Fitting an antibody to an acidic helix

How can a binder cover a patch of negative charges that sits beside exposed aromatic rings? Carboxylates need polar partners to replace the water they lose, while rings suit close nonpolar packing. This site on the DUF7079 domain-containing protein of Malaciobacter molluscorum presents both to an antibody Fv. All structures and binding effects described here are computed predictions, not laboratory measurements.

Target sequence: MNNDDQLKMWRALSDLFLDTEIEDYIYKYVARTVSECGLSLAEAEEILWYEVYPVLEGNLRIITGVWEGWSDSWLLQNLPAPVRPNSIHGDPSIIKEIKRCWQCVTEAYESQNV

Starting antibody: VH: EVQLVESGGGLVQPGGSLRLSCAASGFTVNDFGMHWVRQAPGKGLEWVAYISPRLGLISYADSVKGRFTISADTSKNTAYLQMNSLRAEDTAVYYCARNNALTIAAMAYWGQGTLVTVSS VL: DIQMTQSPSSLSASVGDRVTITCRASQSDDTYLAWYQQKPGKAPKLLIYSASTLQSGVPSRFSGSRSGTDFTLTISSLQPEDFATYYCQQHDIFPPEWTFGQGTKVEIK

Modelled complex:
């Protein structure tokens, strides 16, 4: 996967971690981005949990978290070199919420016929 | 048509080594998650190892950690399982499998298996 | 470690019977469970993934459901080609330990 596609996928997945209500068309945007990057849903889910979640899950634990998004330069600087899957730990309620969001992305992906 | 063909099985003594190959056709190995699953004679299925070649993600069952190494060679469109320090309990039919692309570990495509027998 | 406890270990049934196989996951909130069919001398065949999603090409008499950590495979009207061994499998990304149940053999009565 080239750097431009990786950044597109990171940008789309990062929207699931905004401290705001995630609108339905964000799930559609994430789903469309998976297809545009030439990724399977399985690969995008791996990127979500092993590259994005470890860095951004903290935003959902604070009262005044980021709700407008992260810049491309911030993502490039902070997401590289993810921890590989020995174990992934976190707040169970945040994990459950991100799993719910991913289910919405999956449903959007299937309905878009992409 | 998606096809997976395992090879490299055979008879080996305890402590020996063997490398299994899983030649893929109908898809590019780099684009999908690949698994090895084994089945001892008369027994159930046991997941062994996983690789996501594009993402570089690898995991192993505890029973094989430190002894087995999964890899992929994109230029040959082939996944491998290097098995070292083999034990009698490693005797099994070894299947390679590809995920369904929607989930990491729901295995939609399987080879027909290759038999590994570890015996004196 | 995720353990999958499958029951029964075997059952006998007749063509036309409704057959139910249960798999219990050792952890709650797992929504990613698959069911496989295996006939002697053959590779397993994926039937259902994500607890209830039917794999393409699988007959609609197969269905999956979930209640908490209990997962059920149902064959609504058993056909002659359905006599096989069935395995459940955890396939959630967390943890990356994709464990199978011990299997349920469905035999001709």

H: and L: mark the antibody's heavy and light chains, and unprefixed residues belong to the target. Numbering is sequential along each chain. At the start, CDR-H2 faces Glu43 and Glu46, CDR-H3 lies against Leu41 and Ala42, and CDR-L3 covers Trp49 and Tyr50. Each step mutates the running best, and only improvements are carried forward.

Do H:Leu55Asp and H:Ile104Leu make the association less stable? Yes, it is predicted to be far less stable, with no reliable binding position. H:Leu55 rests against Glu43, Glu46 and Ile47, and H:Ile104 against Ala42 and Glu46. An aspartate beside two glutamates probably suffers repulsion, although either mutation could contribute.

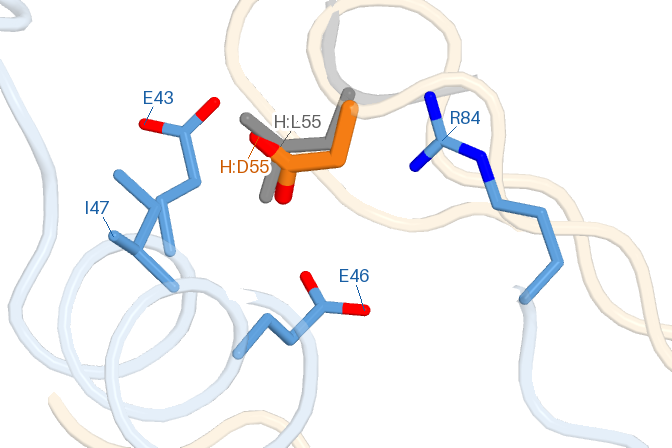
H:Leu55Asp is laid onto the earlier pose by Glu43, Glu46 and Ile47, with the old side chain gray, the new one orange and target residues blue. These views use one predicted model apiece and draw its polar contacts as dashes; the text goes by what most predictions agree on, which may be fewer bonds.

What do H:Arg54Leu, H:Leu55Lys and H:Leu57Tyr do to the strength of the complex? Nothing notable is predicted, so the starting design stays. H:Leu54 gives up a salt bridge to Glu43 but reaches Ile47. H:Lys55 trades packing for a salt bridge to Glu51, which also hydrogen-bonds to H:Tyr57. Gains and losses seem to cancel.

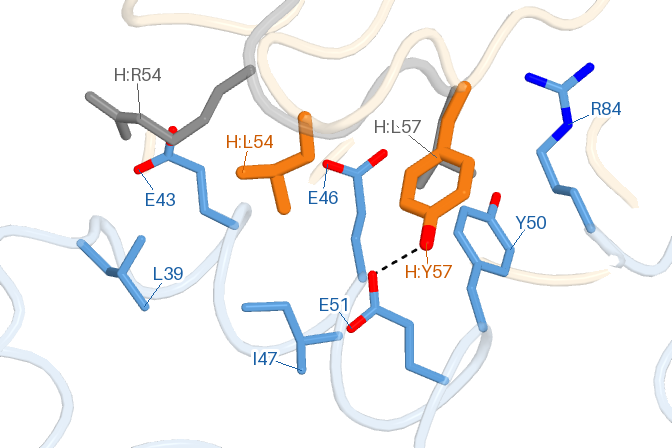
H:Leu57Tyr and H:Arg54Leu are shown with Glu43, Ile47, Tyr50 and Glu51.

Suppose H:Ala106Ser and L:Pro95Glu are present. Is the antibody a poorer binder? No, it is predicted to be a better one, and becomes the running best. Neither original residue holds a steady contact, nor does the serine, and the glutamate only grazes Asn86 and Ser87. Elsewhere, H:Thr103 and the H:Ile104 backbone gain hydrogen bonds to Glu45, so the benefit may be indirect.

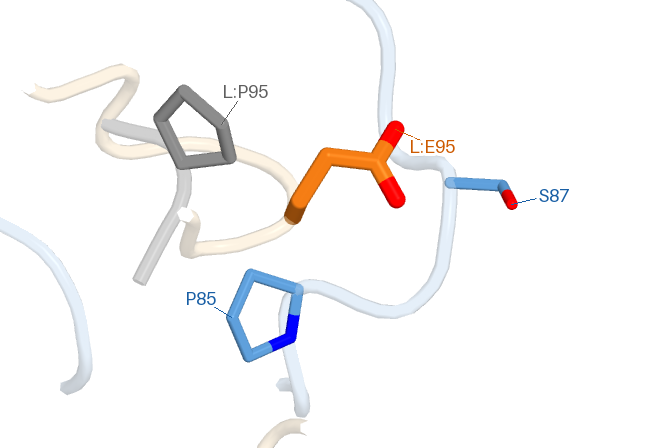
L:Pro95Glu is shown with Pro85 and Ser87.

Do H:Leu57Arg, H:Ile104Phe and L:His91Asn destabilize the association? No, the modelled association becomes more stable, and all three are kept. H:Arg57 retains leucine's contact with Tyr50 and adds salt bridges to Glu46 and Glu51. H:Phe104 covers Ala42, Glu45 and Glu46 as isoleucine does, but extends to Trp49 and Tyr50. L:Asn91 turns a faint contact with Tyr50 into a hydrogen bond. Charge pairing, ring packing and hydrogen bonding could each help.

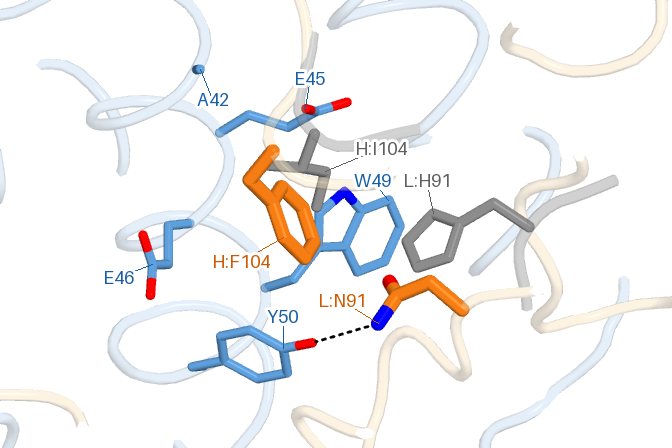
H:Ile104Phe and L:His91Asn are shown with Glu45, Glu46, Trp49 and Tyr50.

How do H:Phe32Asp, H:Phe104Trp and L:Tyr32Ile affect the strength of the complex? They are predicted to weaken it. H:Asp32 hydrogen-bonds to Ser40 but brings negative charge near Glu43. H:Trp104 covers the same residues as phenylalanine, without the backbone hydrogen bond to Glu45. L:Ile32 loses tyrosine's hydrogen bonds to Glu45 and Trp49 and its packing against Lys99.

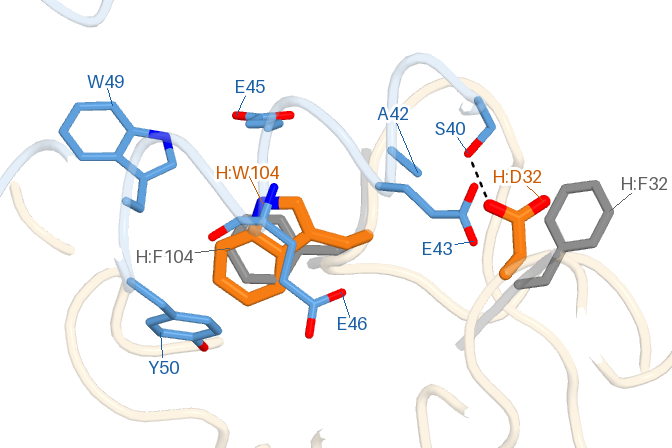
H:Phe104Trp and H:Phe32Asp are shown with Ser40, Glu43, Glu45 and Trp49.

Suppose the antibody carries L:Tyr32Asn and L:Ile93Val. Does it bind more poorly? No, it is expected to bind about as well, and the running best stays. Valine still meets Trp49, while asparagine loses tyrosine's hydrogen bonds and merely brushes Lys99. Those bonds therefore look dispensable.

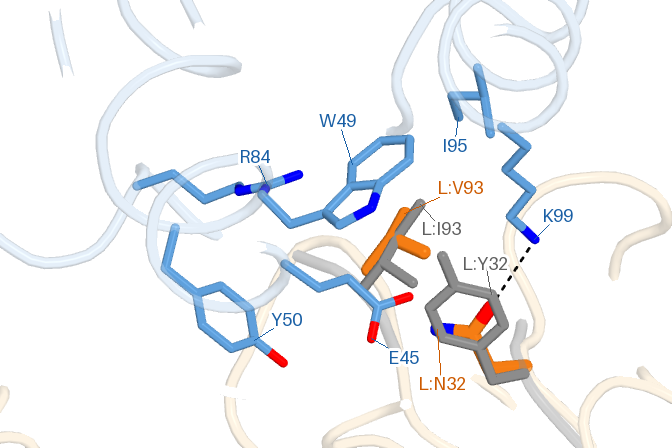
L:Ile93Val and L:Tyr32Asn are shown with Glu45, Trp49 and Lys99.

Do H:Arg57Gly, H:Asn99Asp and H:Phe104Tyr make the association less stable? Yes, computed stability falls sharply, and no dependable arrangement emerges. Glycine cannot make arginine's salt bridges to Glu46 and Glu51. The aspartate adds negative charge near Ala42 on the acidic helix, and tyrosine adds a hydroxyl to a well-packed ring. Any of these could be costly.

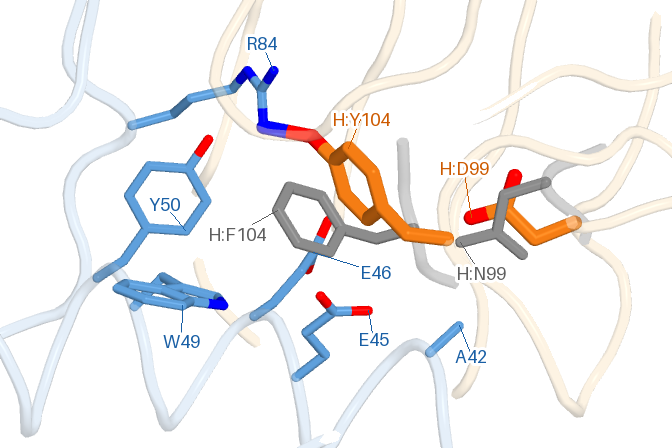
H:Phe104Tyr and H:Asn99Asp are shown with Ala42, Glu45, Glu46 and Tyr50.

What do H:Leu55Lys and H:Thr103Arg do to the complex? They greatly weaken it in the prediction, leaving the antibody's placement uncertain. They replace a leucine lying against Glu43, Glu46 and Ile47 and a threonine hydrogen-bonded to Glu45. Since H:Lys55 is tolerated in an earlier combination, suspicion leans toward the bulky arginine, though the lysine now has different neighbours.

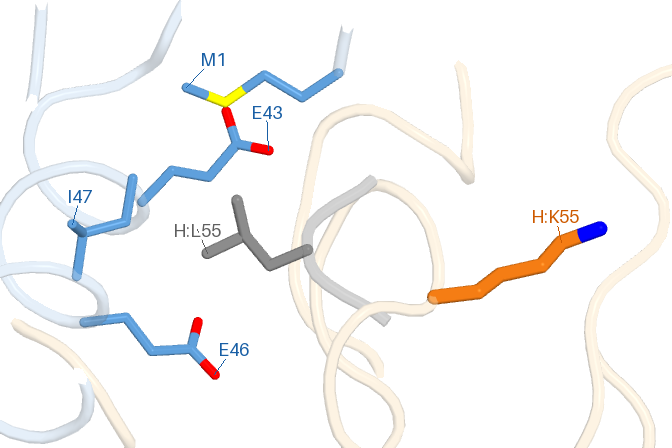
H:Leu55Lys is laid onto the earlier pose by Glu43, Glu46 and Ile47.

Suppose H:Thr103Ser and L:Tyr32Phe are present. Is the binder poorer? No, its predicted binding improves, and it becomes the running best. Both positions surrender hydrogen bonds to Glu45, while L:Phe32 lies against Trp49 and Lys99. Meanwhile, H:Asp31 and H:Phe32 gain contacts with Ser40. Ring packing and this small adjustment may outweigh the lost bonds.

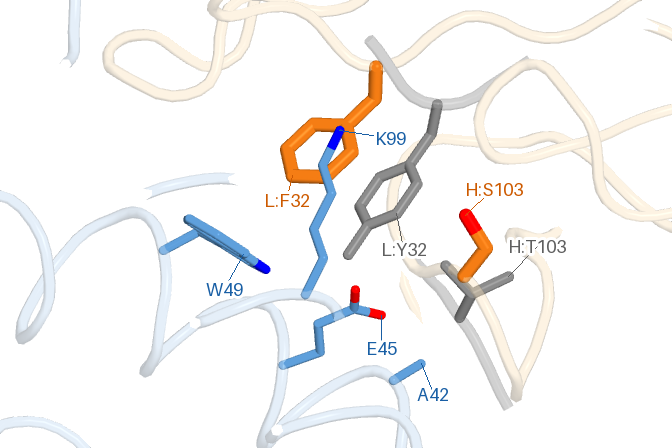
L:Tyr32Phe and H:Thr103Ser are shown with Glu45, Trp49 and Lys99.

Do H:Phe104Leu, L:Glu95Asn and L:Pro96Leu destabilize the association? Yes, it is modelled as less stable. H:Leu104 keeps Glu45 and Glu46 but loses Ala42, Trp49 and Tyr50, suggesting that it is too small to span the patch. L:Asn95 also loses a backbone hydrogen bond to Tyr50, while L:Leu96 meets that ring as proline does.

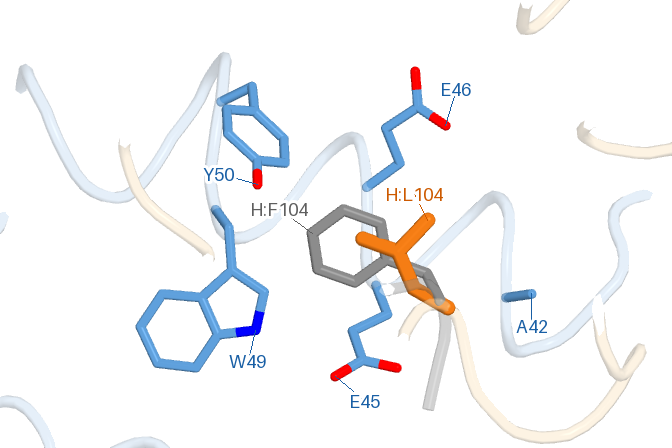
H:Phe104Leu is shown with Ala42, Glu45, Glu46, Trp49 and Tyr50.

What do H:Tyr50Val and L:Phe94Asn do to the strength of the complex? They are predicted to weaken it severely, and no trustworthy bound structure results. Valine cannot supply tyrosine's hydrogen bond to Glu46. Small, polar asparagine is unlikely to replace a ring nestled among Tyr53, Pro54, Arg84, Pro85, His89 and Gly90. Both chains may lose an anchor at once.

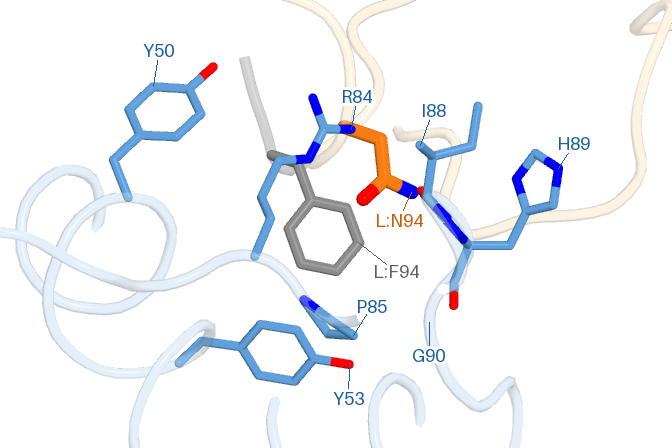
L:Phe94Asn is laid onto the earlier pose by Tyr53, Arg84, Pro85 and His89.

Suppose L:Asp29Ile, L:Asp92Tyr and L:Phe94Pro are introduced. Is the antibody a poorer binder? Yes, predicted binding weakens, and the antibody shifts on the target. L:Ile29 loses aspartate's contact with Pro92, and L:Pro94 leaves phenylalanine's niche for Trp49 and Ile88. New packing between L:Tyr92 and Ile95 apparently cannot compensate.

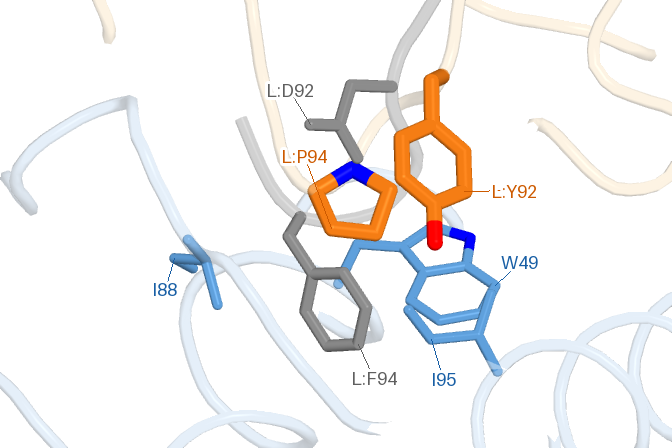
L:Phe94Pro and L:Asp92Tyr are shown with Trp49, Ile88 and Ile95, with the old binder laid onto the new pose.

Do H:Asp31Glu and L:Asn91Phe make the association less stable? Yes, computed stability drops. H:Glu31 loses the backbone hydrogen bond to Ser40, and L:Phe91 cannot reproduce asparagine's bond to Tyr50. The new ring hardly contacts the target and H:Phe104 loses Trp49, so added bulk seems a poor exchange for these polar contacts.

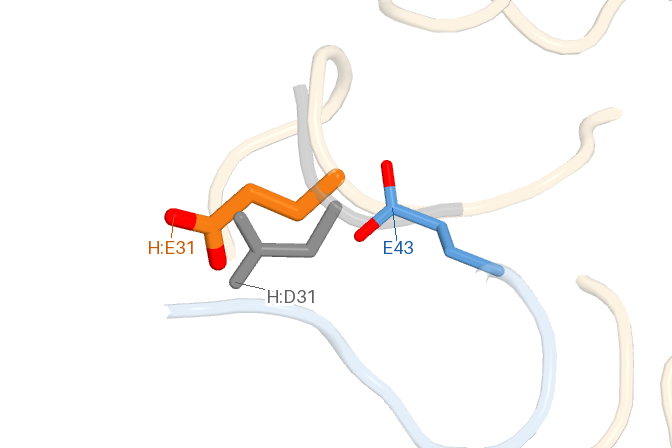
H:Asp31Glu is shown with Glu43.

How do H:Phe32Asp and H:Asn100His affect the complex? They weaken it in the model. Histidine, like asparagine, only skims Ala42. H:Asp32 swaps packing against Ser40 for a hydrogen bond and again sits near Glu43, making repulsion a plausible cause. H:Ser52 also loses its bond to Glu46.

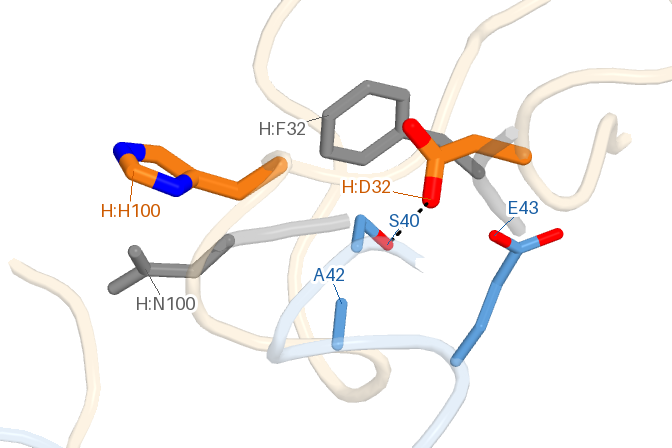
H:Phe32Asp and H:Asn100His are shown with Ser40, Ala42 and Glu43.

Suppose H:Ser103Arg and L:Ile93Phe are present. Is the binder poorer? Yes, it is predicted to be far poorer. Arginine gains a salt bridge to Glu45, but the antibody shifts and CDR-H1 loses its contacts with Ser40. L:Phe93 keeps Trp49 while exchanging Tyr53 and Ile95 for Glu45, Glu46 and Tyr50. The larger side chains may displace more than a salt bridge can repay.

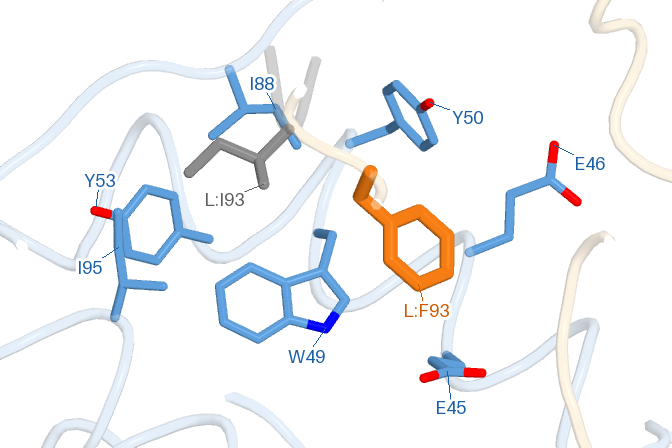
L:Ile93Phe is shown with Glu45, Trp49, Tyr50, Tyr53 and Ile95.

Do L:Ser28Val, L:Phe94His and L:Glu95Val destabilize the association? No, predicted stability is about the same, so the running best stays. L:Val28 loses His89, while L:Val95 preserves the backbone bond to Tyr50. L:His94 packs less widely than phenylalanine, but retains Arg84 and hydrogen-bonds to the Gly90 backbone, which may compensate.

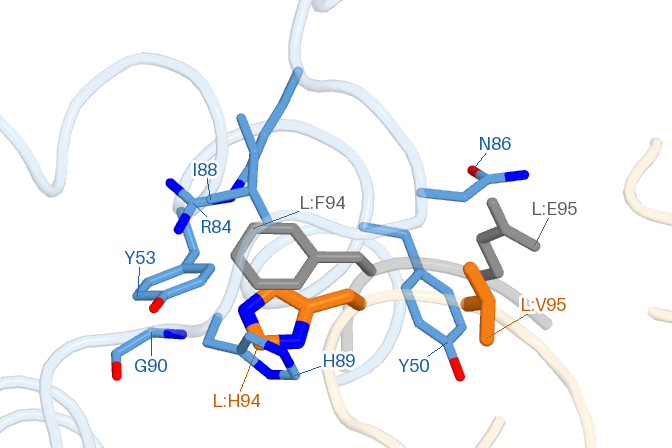
L:Phe94His and L:Glu95Val are shown with Tyr50, Arg84 and Gly90.

The best design overall carries H:Leu57Arg, H:Thr103Ser, H:Ile104Phe, H:Ala106Ser, L:Tyr32Phe, L:His91Asn and L:Pro95Glu. It is predicted to bind far better than the start, with a confidently modelled interface.

Final antibody: VH: EVQLVESGGGLVQPGGSLRLSCAASGFTVNDFGMHWVRQAPGKGLEWVAYISPRLGRISYADSVKGRFTISADTSKNTAYLQMNSLRAEDTAVYYCARNNALSFASMAYWGQGTLVTVSS VL: DIQMTQSPSSLSASVGDRVTITCRASQSDDTFLAWYQQKPGKAPKLLIYSASTLQSGVPSRFSGSRSGTDFTLTISSLQPEDFATYYCQQNDIFEPEWTFGQGTKVEIK

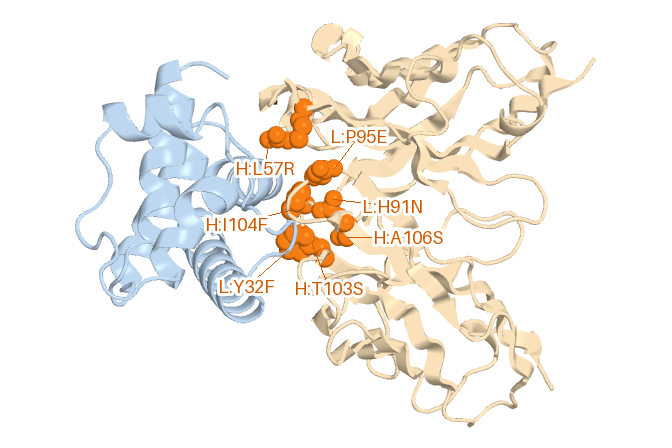
The whole final complex shows the target in pale blue, the binder in pale orange and the changed side chains as orange spheres.

What does this target want from a binder? Because the mutations come in groups, preferences at single positions are inferences. Along the acidic helix, the predictions favor well-placed partners for the glutamates: H:Arg57 for Glu46 and Glu51, and the hydroxyls of H:Tyr50 and H:Ser52 for Glu46. Around the rings, they favor H:Phe104 spanning Ala42 to Tyr50, L:Phe32 and an aliphatic residue at L:93 against Trp49, and L:Asn91 bonding to Tyr50. They also favor an aromatic ring at L:94, either phenylalanine or histidine, and a small residue at H:103.

The predictions disfavor combinations that put aspartate at H:32 or H:55 near Glu43, replace H:Phe104, or place arginine at H:103. Even on an acidic surface, positive charge appears to help only where it fits the surrounding packing.